The target is an FMN-dependent NADH:quinone oxidoreductase from Gammaproteobacteria.

Target sequence: MSKVLVLKSSILAGYSQSNQLSDYFVEQWREKHSADEITVRDLAANPIPVLDGELVGALRPSDAPLTPRQQEALALSDELITELKAHDVIVIAAPMYNFNISTQLKNYFDLVARAGVTFRYTEKGPEGLVTGNAMWSIGVKPSLSPAAVGSIKMAQRIW

Starting minibinder: ESEIEQLKKKFGEDVSFEILSKGLFIFSKKINGRIVFILVAEDFDVEKQKKLLSKSKVFNRILN

Every structure and binding effect described here is a computer prediction, not a measurement.

## Round 1: positions 24, 25 and 59

The binder's leucine 24 to isoleucine, phenylalanine 25 to tyrosine and phenylalanine 59 to glycine together rank worse, so the starting design remains the incumbent. The variant cannot be placed reliably on the target. Phe59 originally rests against the target's Tyr24, Phe25 and Gln28. Glycine removes that ring and tends to loosen helices, a plausible cause, though the other mutations may contribute.

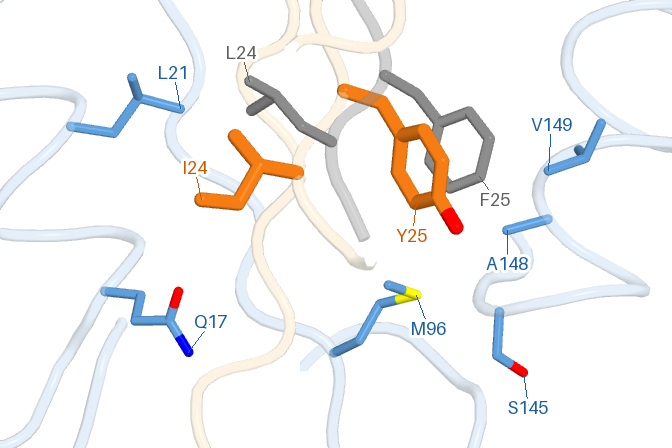
Binder phenylalanine 25 to tyrosine and leucine 24 to isoleucine near target Leu21, Ser145 and Ala148, with old side chains gray, new ones orange and target residues blue. Only one of the repeated predictions is pictured each time, with dashes for its possible hydrogen bonds; a bond that most other predictions lack is treated as absent in the text.

## Round 2: positions 11 and 39

Phenylalanine 11 to tryptophan with leucine 39 to glutamine leaves the ranking about level, and the incumbent stays. The binder repositions, with residue 11 moving from the target's Ile138 to Ala155 and Gln156. Gln39 meets target Ala94 and Met96 but gives up leucine's contact with Leu21 and its backbone hydrogen bonds to Ile92 and Ala94. The new contacts may offset those lost.

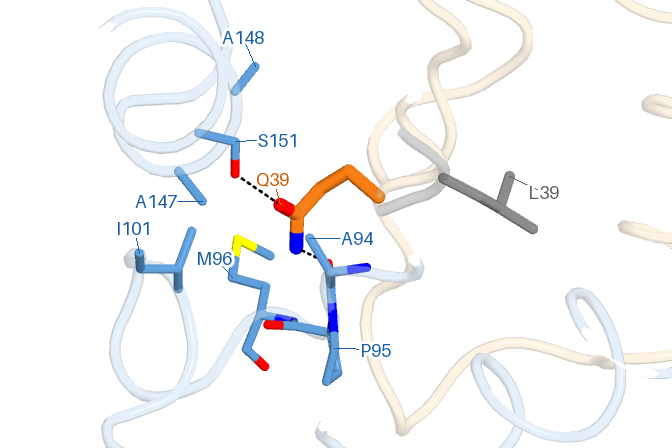
Leucine 39 to glutamine near target Ala94 and Met96, with the old binder overlaid on the new pose.

## Round 3: positions 38 and 50

The calculation is essentially indifferent to isoleucine 38 to tyrosine plus lysine 50 to isoleucine, and neither is kept. In an altered pose, residue 38 still touches the target's Ile92 while exchanging Ser151 for Ala94. Ile50 lies against target Tyr24 as lysine did, suggesting that this contact depends more on hydrocarbon than on charge.

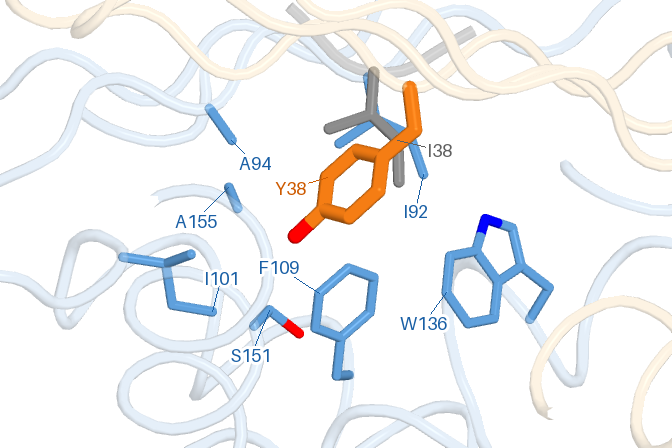
Isoleucine 38 to tyrosine beside target Ile92 and Ala94.

## Round 4: positions 7, 37 and 42

Leucine 7 to phenylalanine, phenylalanine 37 to tyrosine and glutamate 42 to tyrosine bring no clear predicted change, so the incumbent holds. The interface nevertheless rearranges. Residue 37, in the binder's third strand, swaps backbone pairing with target Ile90 and Ile92 for Met135 and Ser137. Phe7 moves to target Leu144, and Tyr42 to Lys141, Pro142 and Ser143. Quite different arrangements can evidently rank alike.

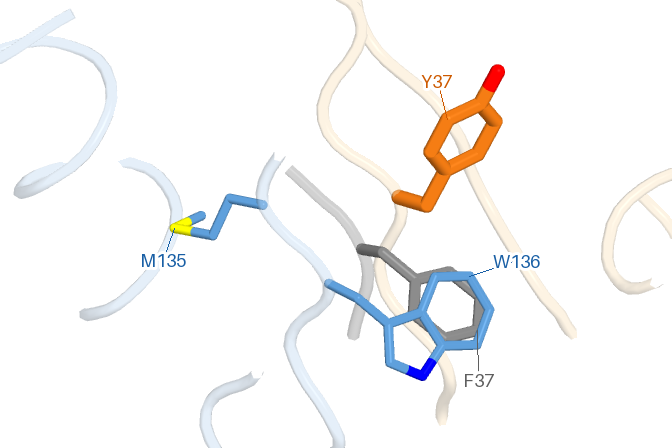
Phenylalanine 37 to tyrosine near target Met135 and Trp136, with the old binder overlaid on the new pose.

## Round 5: positions 34 and 42

Arginine 34 to lysine and glutamate 42 to serine give a predicted gain and make a new incumbent. Lys34 keeps arginine's hydrogen bond to the target's Lys85 backbone, adds one to the His87 backbone, and touches Thr131 as well as Asp88. Backbone carbonyls and a nearby acid are natural company for its positive tip. Ser42 only grazes target Met96, where glutamate made fuller contact. Either mutation could be responsible.

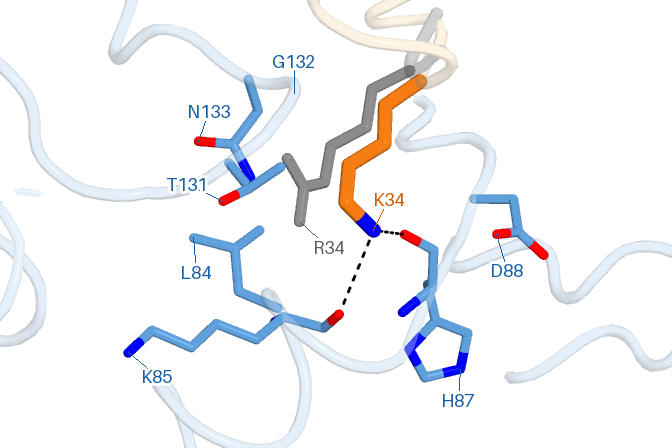
Arginine 34 to lysine among target Lys85, His87, Asp88 and Thr131.

## Round 6: positions 10 and 39

With lysine 10 to isoleucine and leucine 39 to isoleucine, predicted affinity is higher, and both carry forward. Ile10 finds no consistent partner, while Ile39 preserves the contact with target Leu21 and the backbone bonds to Ile92 and Ala94. Isoleucine's preference for strands may help at 39. As the binder resettles, its second helix adds contacts from Val46 to target Gln17 and from Leu53 to target Leu21.

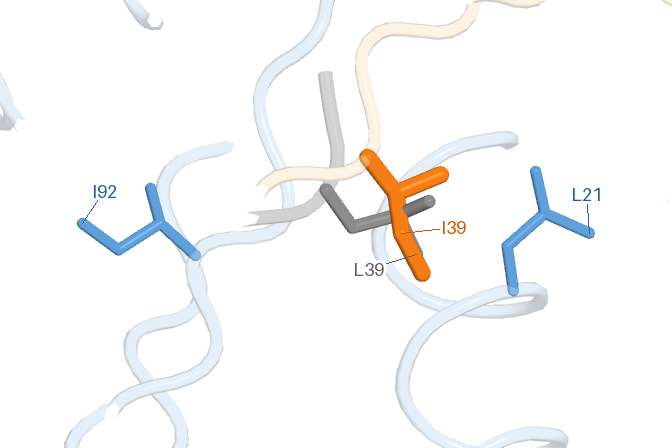
Leucine 39 to isoleucine beside target Leu21 and Ile92.

## Round 7: positions 27, 34 and 42

Phenylalanine 27 to lysine, lysine 34 to asparagine and serine 42 to isoleucine produce a large predicted loss and are discarded. No dependable pose emerges, so explanations are tentative. A charge replaces the ring that lay against target Ser145 and Ala148, and asparagine may be too short for lysine's bond to the target's Lys85 backbone.

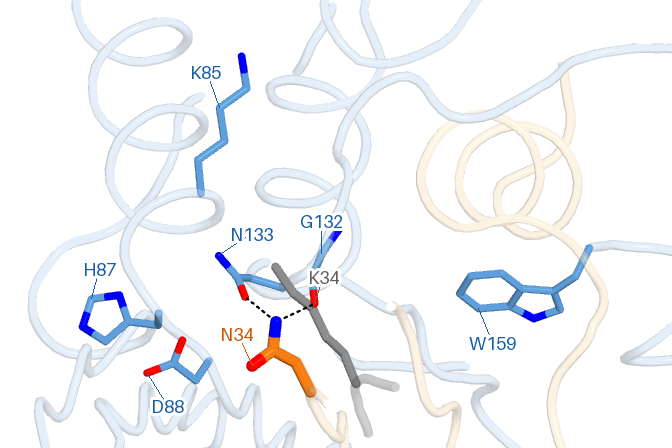
Lysine 34 to asparagine near target Lys85, His87 and Asp88.

## Round 8: positions 22 and 37

Lysine 22 to asparagine with phenylalanine 37 to valine ranks below the incumbent and is dropped. Neither residue at 22 engages the target consistently. Val37 retains the backbone pairing and touches target Val91, but no longer reaches the target's Phe25. Losing that aromatic contact may matter, as may the binder's Phe25 and Ser42 slipping off target Met96.

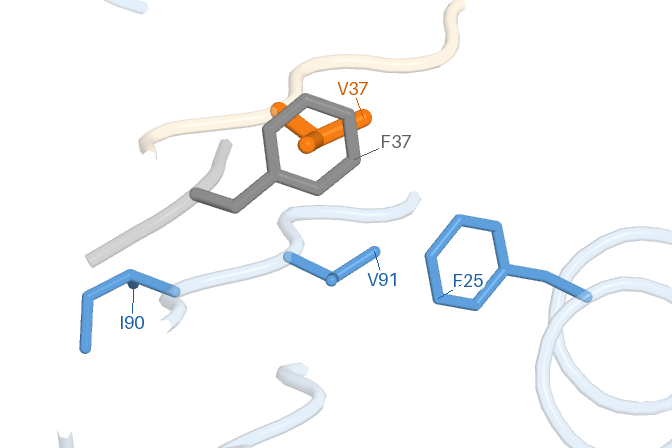
Phenylalanine 37 to valine near target Phe25, Ile90 and Val91.

## Round 9: positions 43, 46 and 62

The calculation favors aspartate 43 to glycine, valine 46 to isoleucine and isoleucine 62 to valine, and this variant takes over. Ile46 extends valine's contacts with target Gln17 and Gln20 to include Leu21, a good match for an extra nonpolar carbon. A backbone bond to Gln17 appears at Gly43, while those from binder residues 44 and 46 disappear. Val62 settles against the target's Phe25. The credit cannot be divided among them.

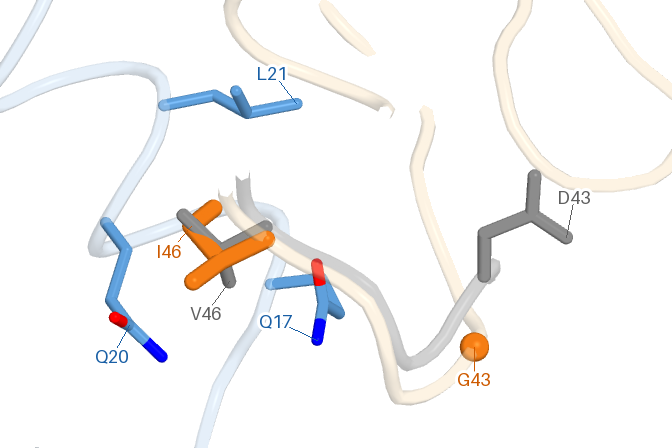
Valine 46 to isoleucine and aspartate 43 to glycine near target Gln17, Gln20 and Leu21.

## Round 10: positions 11 and 35

Phenylalanine 11 to glutamine and isoleucine 35 to leucine are disfavored by the calculation, leaving the incumbent in place. Leu35 reproduces isoleucine's backbone bonds to target Asp88 and Ile90. Gln11, however, abandons the ring's contacts with target Val149, Ile152, Lys153 and Gln156, and binder Glu3 and Leu7 also lose contacts. A less firmly seated first helix is the likelier explanation.

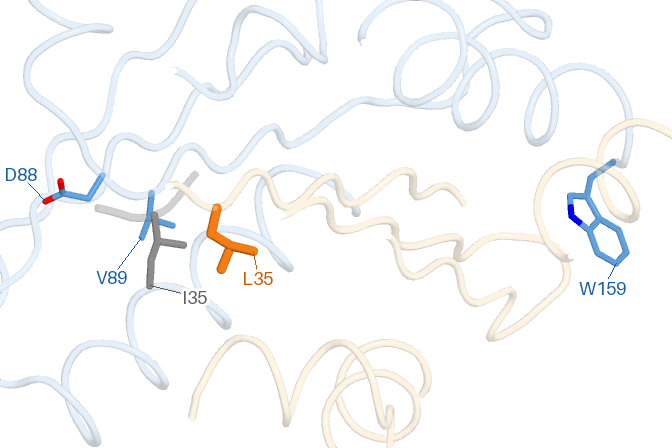
Isoleucine 35 to leucine beside target Asp88 and Val89.

## Round 11: positions 3, 16 and 49

A predicted gain follows glutamate 3 to isoleucine, serine 16 to glutamate and glutamine 49 to asparagine, and all join the incumbent. Ile3 trades a hydrogen bond to target Ser143 for nonpolar contact with Leu144. The shorter Asn49 hydrogen-bonds to target Gln17 while staying against Leu21, although binder Gly43 loses its bond to Gln17. Residue 16 has no lasting target partner before or after.

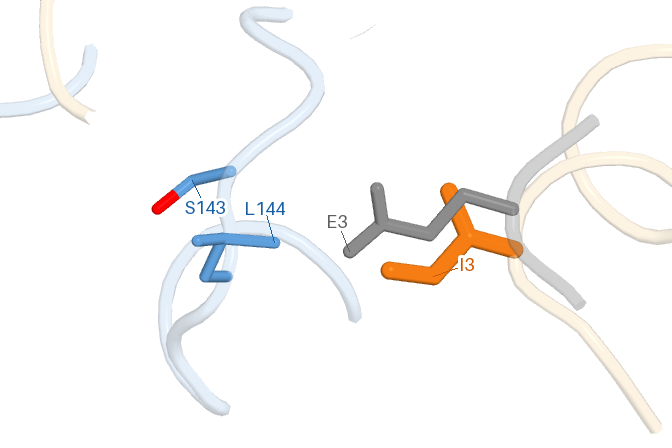
Glutamate 3 to isoleucine near target Ser143 and Leu144.

## Round 12: positions 31, 42 and 46

Predicted affinity is lower with isoleucine 31 to tyrosine, serine 42 to tyrosine and isoleucine 46 to leucine, so none is retained. Tyr31 gains contact with target Gly132, Asn133 and Ala134, Tyr42 leans on Met96, and Leu46 keeps isoleucine's partners. But the backbone bond between binder Ala41 and target Met96 disappears, and it may be worth more than the added side-chain contact.

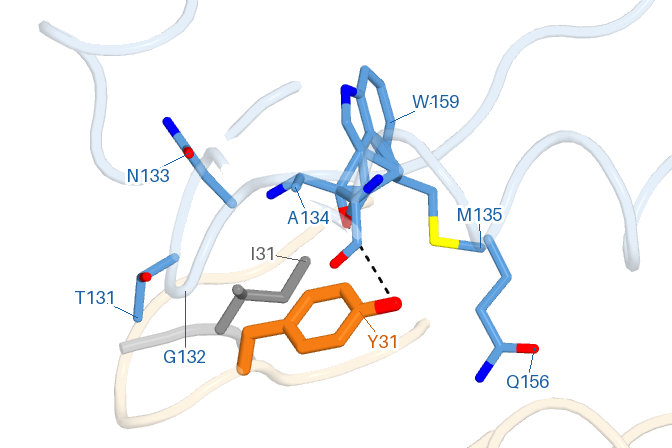
Isoleucine 31 to tyrosine beside target Gly132, Asn133 and Ala134.

## Round 13: positions 7 and 44

Leucine 7 to isoleucine and phenylalanine 44 to serine rank higher, giving a new incumbent. Ile7 merely brushes target Ile101, and Ser44 is as marginal at Gln17 as phenylalanine was. The benefit seems indirect: the binder's first helix now sits differently, with Ile3 on target Met96 and Gln6 hydrogen-bonded to Asn100 and the Phe99 backbone.

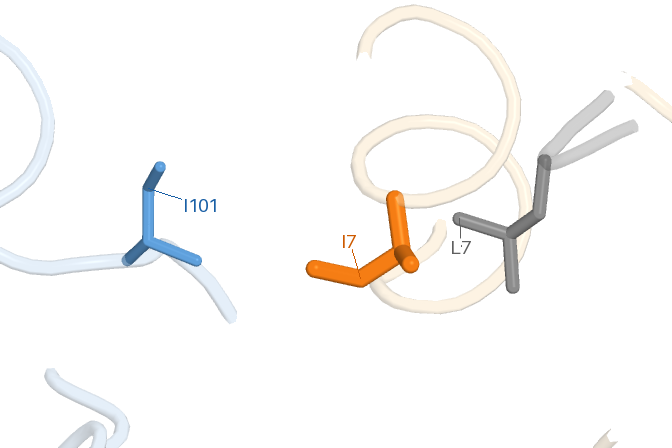
Leucine 7 to isoleucine near target Ile101, with the old binder overlaid on the new pose.

## Round 14: positions 43 and 46

Glycine 43 to arginine plus isoleucine 46 to glutamine ranks far lower and is set aside. Arg43, like glycine, hardly meets target Gln17. Gln46 forms a hydrogen bond with target Gln20 but loses Gln17 and Leu21, while binder Leu53 leaves target Tyr24. The polar bond probably cannot replace the nonpolar fit, and losing glycine may also strain the loop.

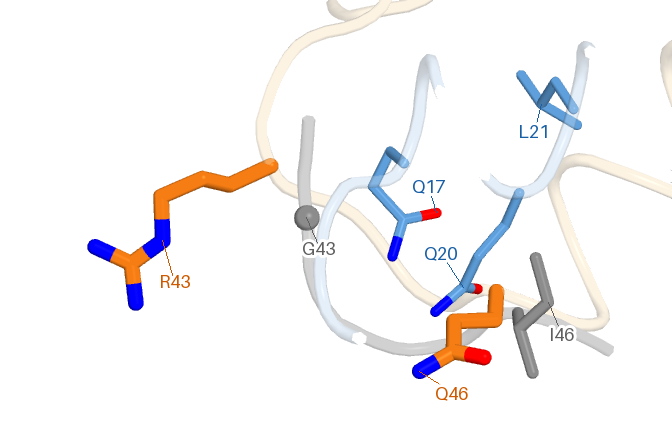
Isoleucine 46 to glutamine and glycine 43 to arginine near target Gln17, Gln20 and Leu21.

## Round 15: positions 31 and 36

Isoleucine 31 to methionine and valine 36 to leucine bring a predicted loss, and the incumbent stands. Both longer side chains reach the target's Trp159, and Leu36 adds Ile92 to its contact with Ile90. Yet the binder moves, separating Ile3 from target Met96 and breaking Gln6's hydrogen bonds. Extra bulk here may come at the first helix's expense.

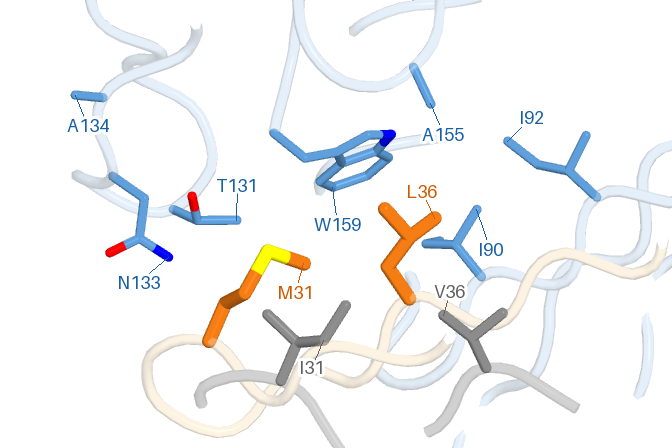
Valine 36 to leucine and isoleucine 31 to methionine near target Ile90, Ile92, Thr131 and Trp159.

## Round 16: positions 6 and 41

The calculation strongly disfavors glutamine 6 to threonine with alanine 41 to glutamine, and both are dropped. Thr6 lacks glutamine's bonds to target Phe99 and Asn100, perhaps for want of reach. Gln41 keeps its backbone pairing, touches target Leu21 and bonds to the Ser18 backbone. Meanwhile, the binder's Ile10 and Phe11 come away from target Phe109, a likely cost.

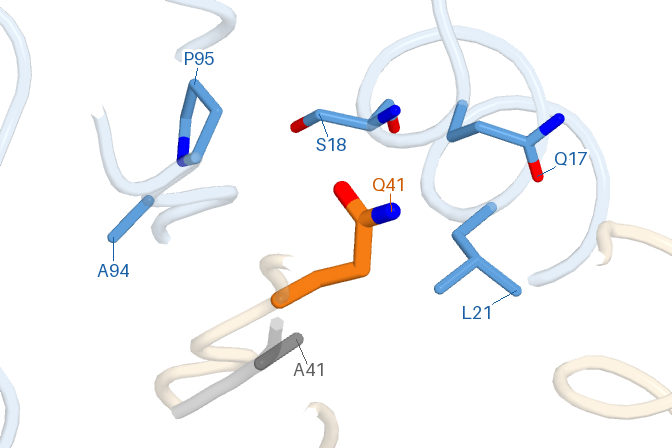
Alanine 41 to glutamine near target Gln17, Ser18 and Leu21, with the old binder overlaid on the new pose.

## Round 17: positions 11, 22 and 34

Phenylalanine 11 to tyrosine, lysine 22 to isoleucine and lysine 34 to asparagine rank much worse, so the incumbent is unchanged. Residue 11 leaves the target's Ile92 and Phe109 for Ser137, possibly because a hydroxyl suits that nonpolar site poorly. Asn34 still touches target Asp88 but loses the bonds to the Lys85 and His87 backbones. Residue 22 remains peripheral, and binder Gln6's bonds break again.

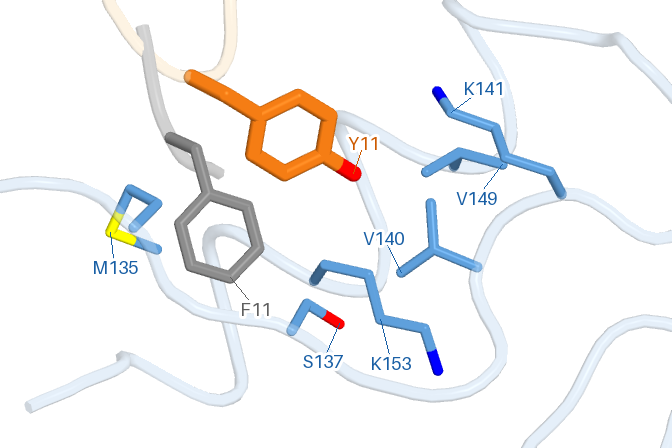
Phenylalanine 11 to tyrosine near target Ser137, with the old binder overlaid on the new pose.

## Round 18: positions 3 and 41

For isoleucine 3 to phenylalanine and alanine 41 to leucine, predicted affinity is far lower, and neither is adopted. Phe3 sits on target Leu144 instead of Met96, while binder Gln6 loses its bonds and Ile10 leaves target Phe109. Leu41 reaches target Leu21, as glutamine did. Both enlargements of residue 41 accompany a displaced first helix, hinting that small is preferable, though neither is tested alone.

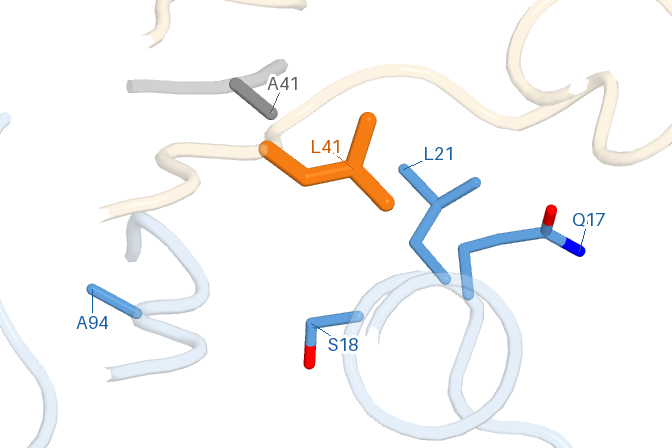
Alanine 41 to leucine near target Gln17, Ser18 and Leu21, with the old binder overlaid on the new pose.

## What the target wants

The best design is the incumbent from round 13, which ranks far above the start and has a confidently predicted interface.

Final sequence: ESIIEQIKKIFGEDVEFEILSKGLFIFSKKINGKIVFIIVASGSDIEKNKKLLSKSKVFNRVLN

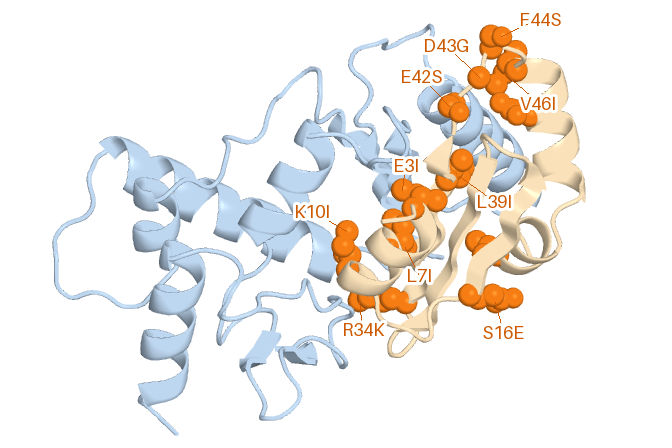
The final complex, with the target pale blue, the binder pale orange and side chains that differ from the start as orange spheres.

The predictions favor a binder strand whose residues 35, 37, 39 and 41 pair with the target's backbone from Asp88 to Met96. Along it, they favor lysine at 34 to reach the target's Lys85 and His87 backbones, an aromatic ring at 37, isoleucine at 39 and a small alanine at 41.

Against the target helix spanning Gln17 to Trp29, the favored binder presents nonpolar Ile46, Leu53, Phe59, Val62 and Leu63, with Asn49 hydrogen-bonding to Gln17. Its first helix offers Ile3 to target Met96, Ile10 and Phe11 to Phe109, and the longer polar Gln6 to Phe99 and Asn100.

The calculations argue against asparagine at 34, polar groups at 11 or 46, glycine at 59, and added bulk at 31, 36 or 41. These preferences are inferences, since every round combines mutations. Above all, extra local contact tends to be disfavored when it comes with broken backbone pairing or a dislodged first helix.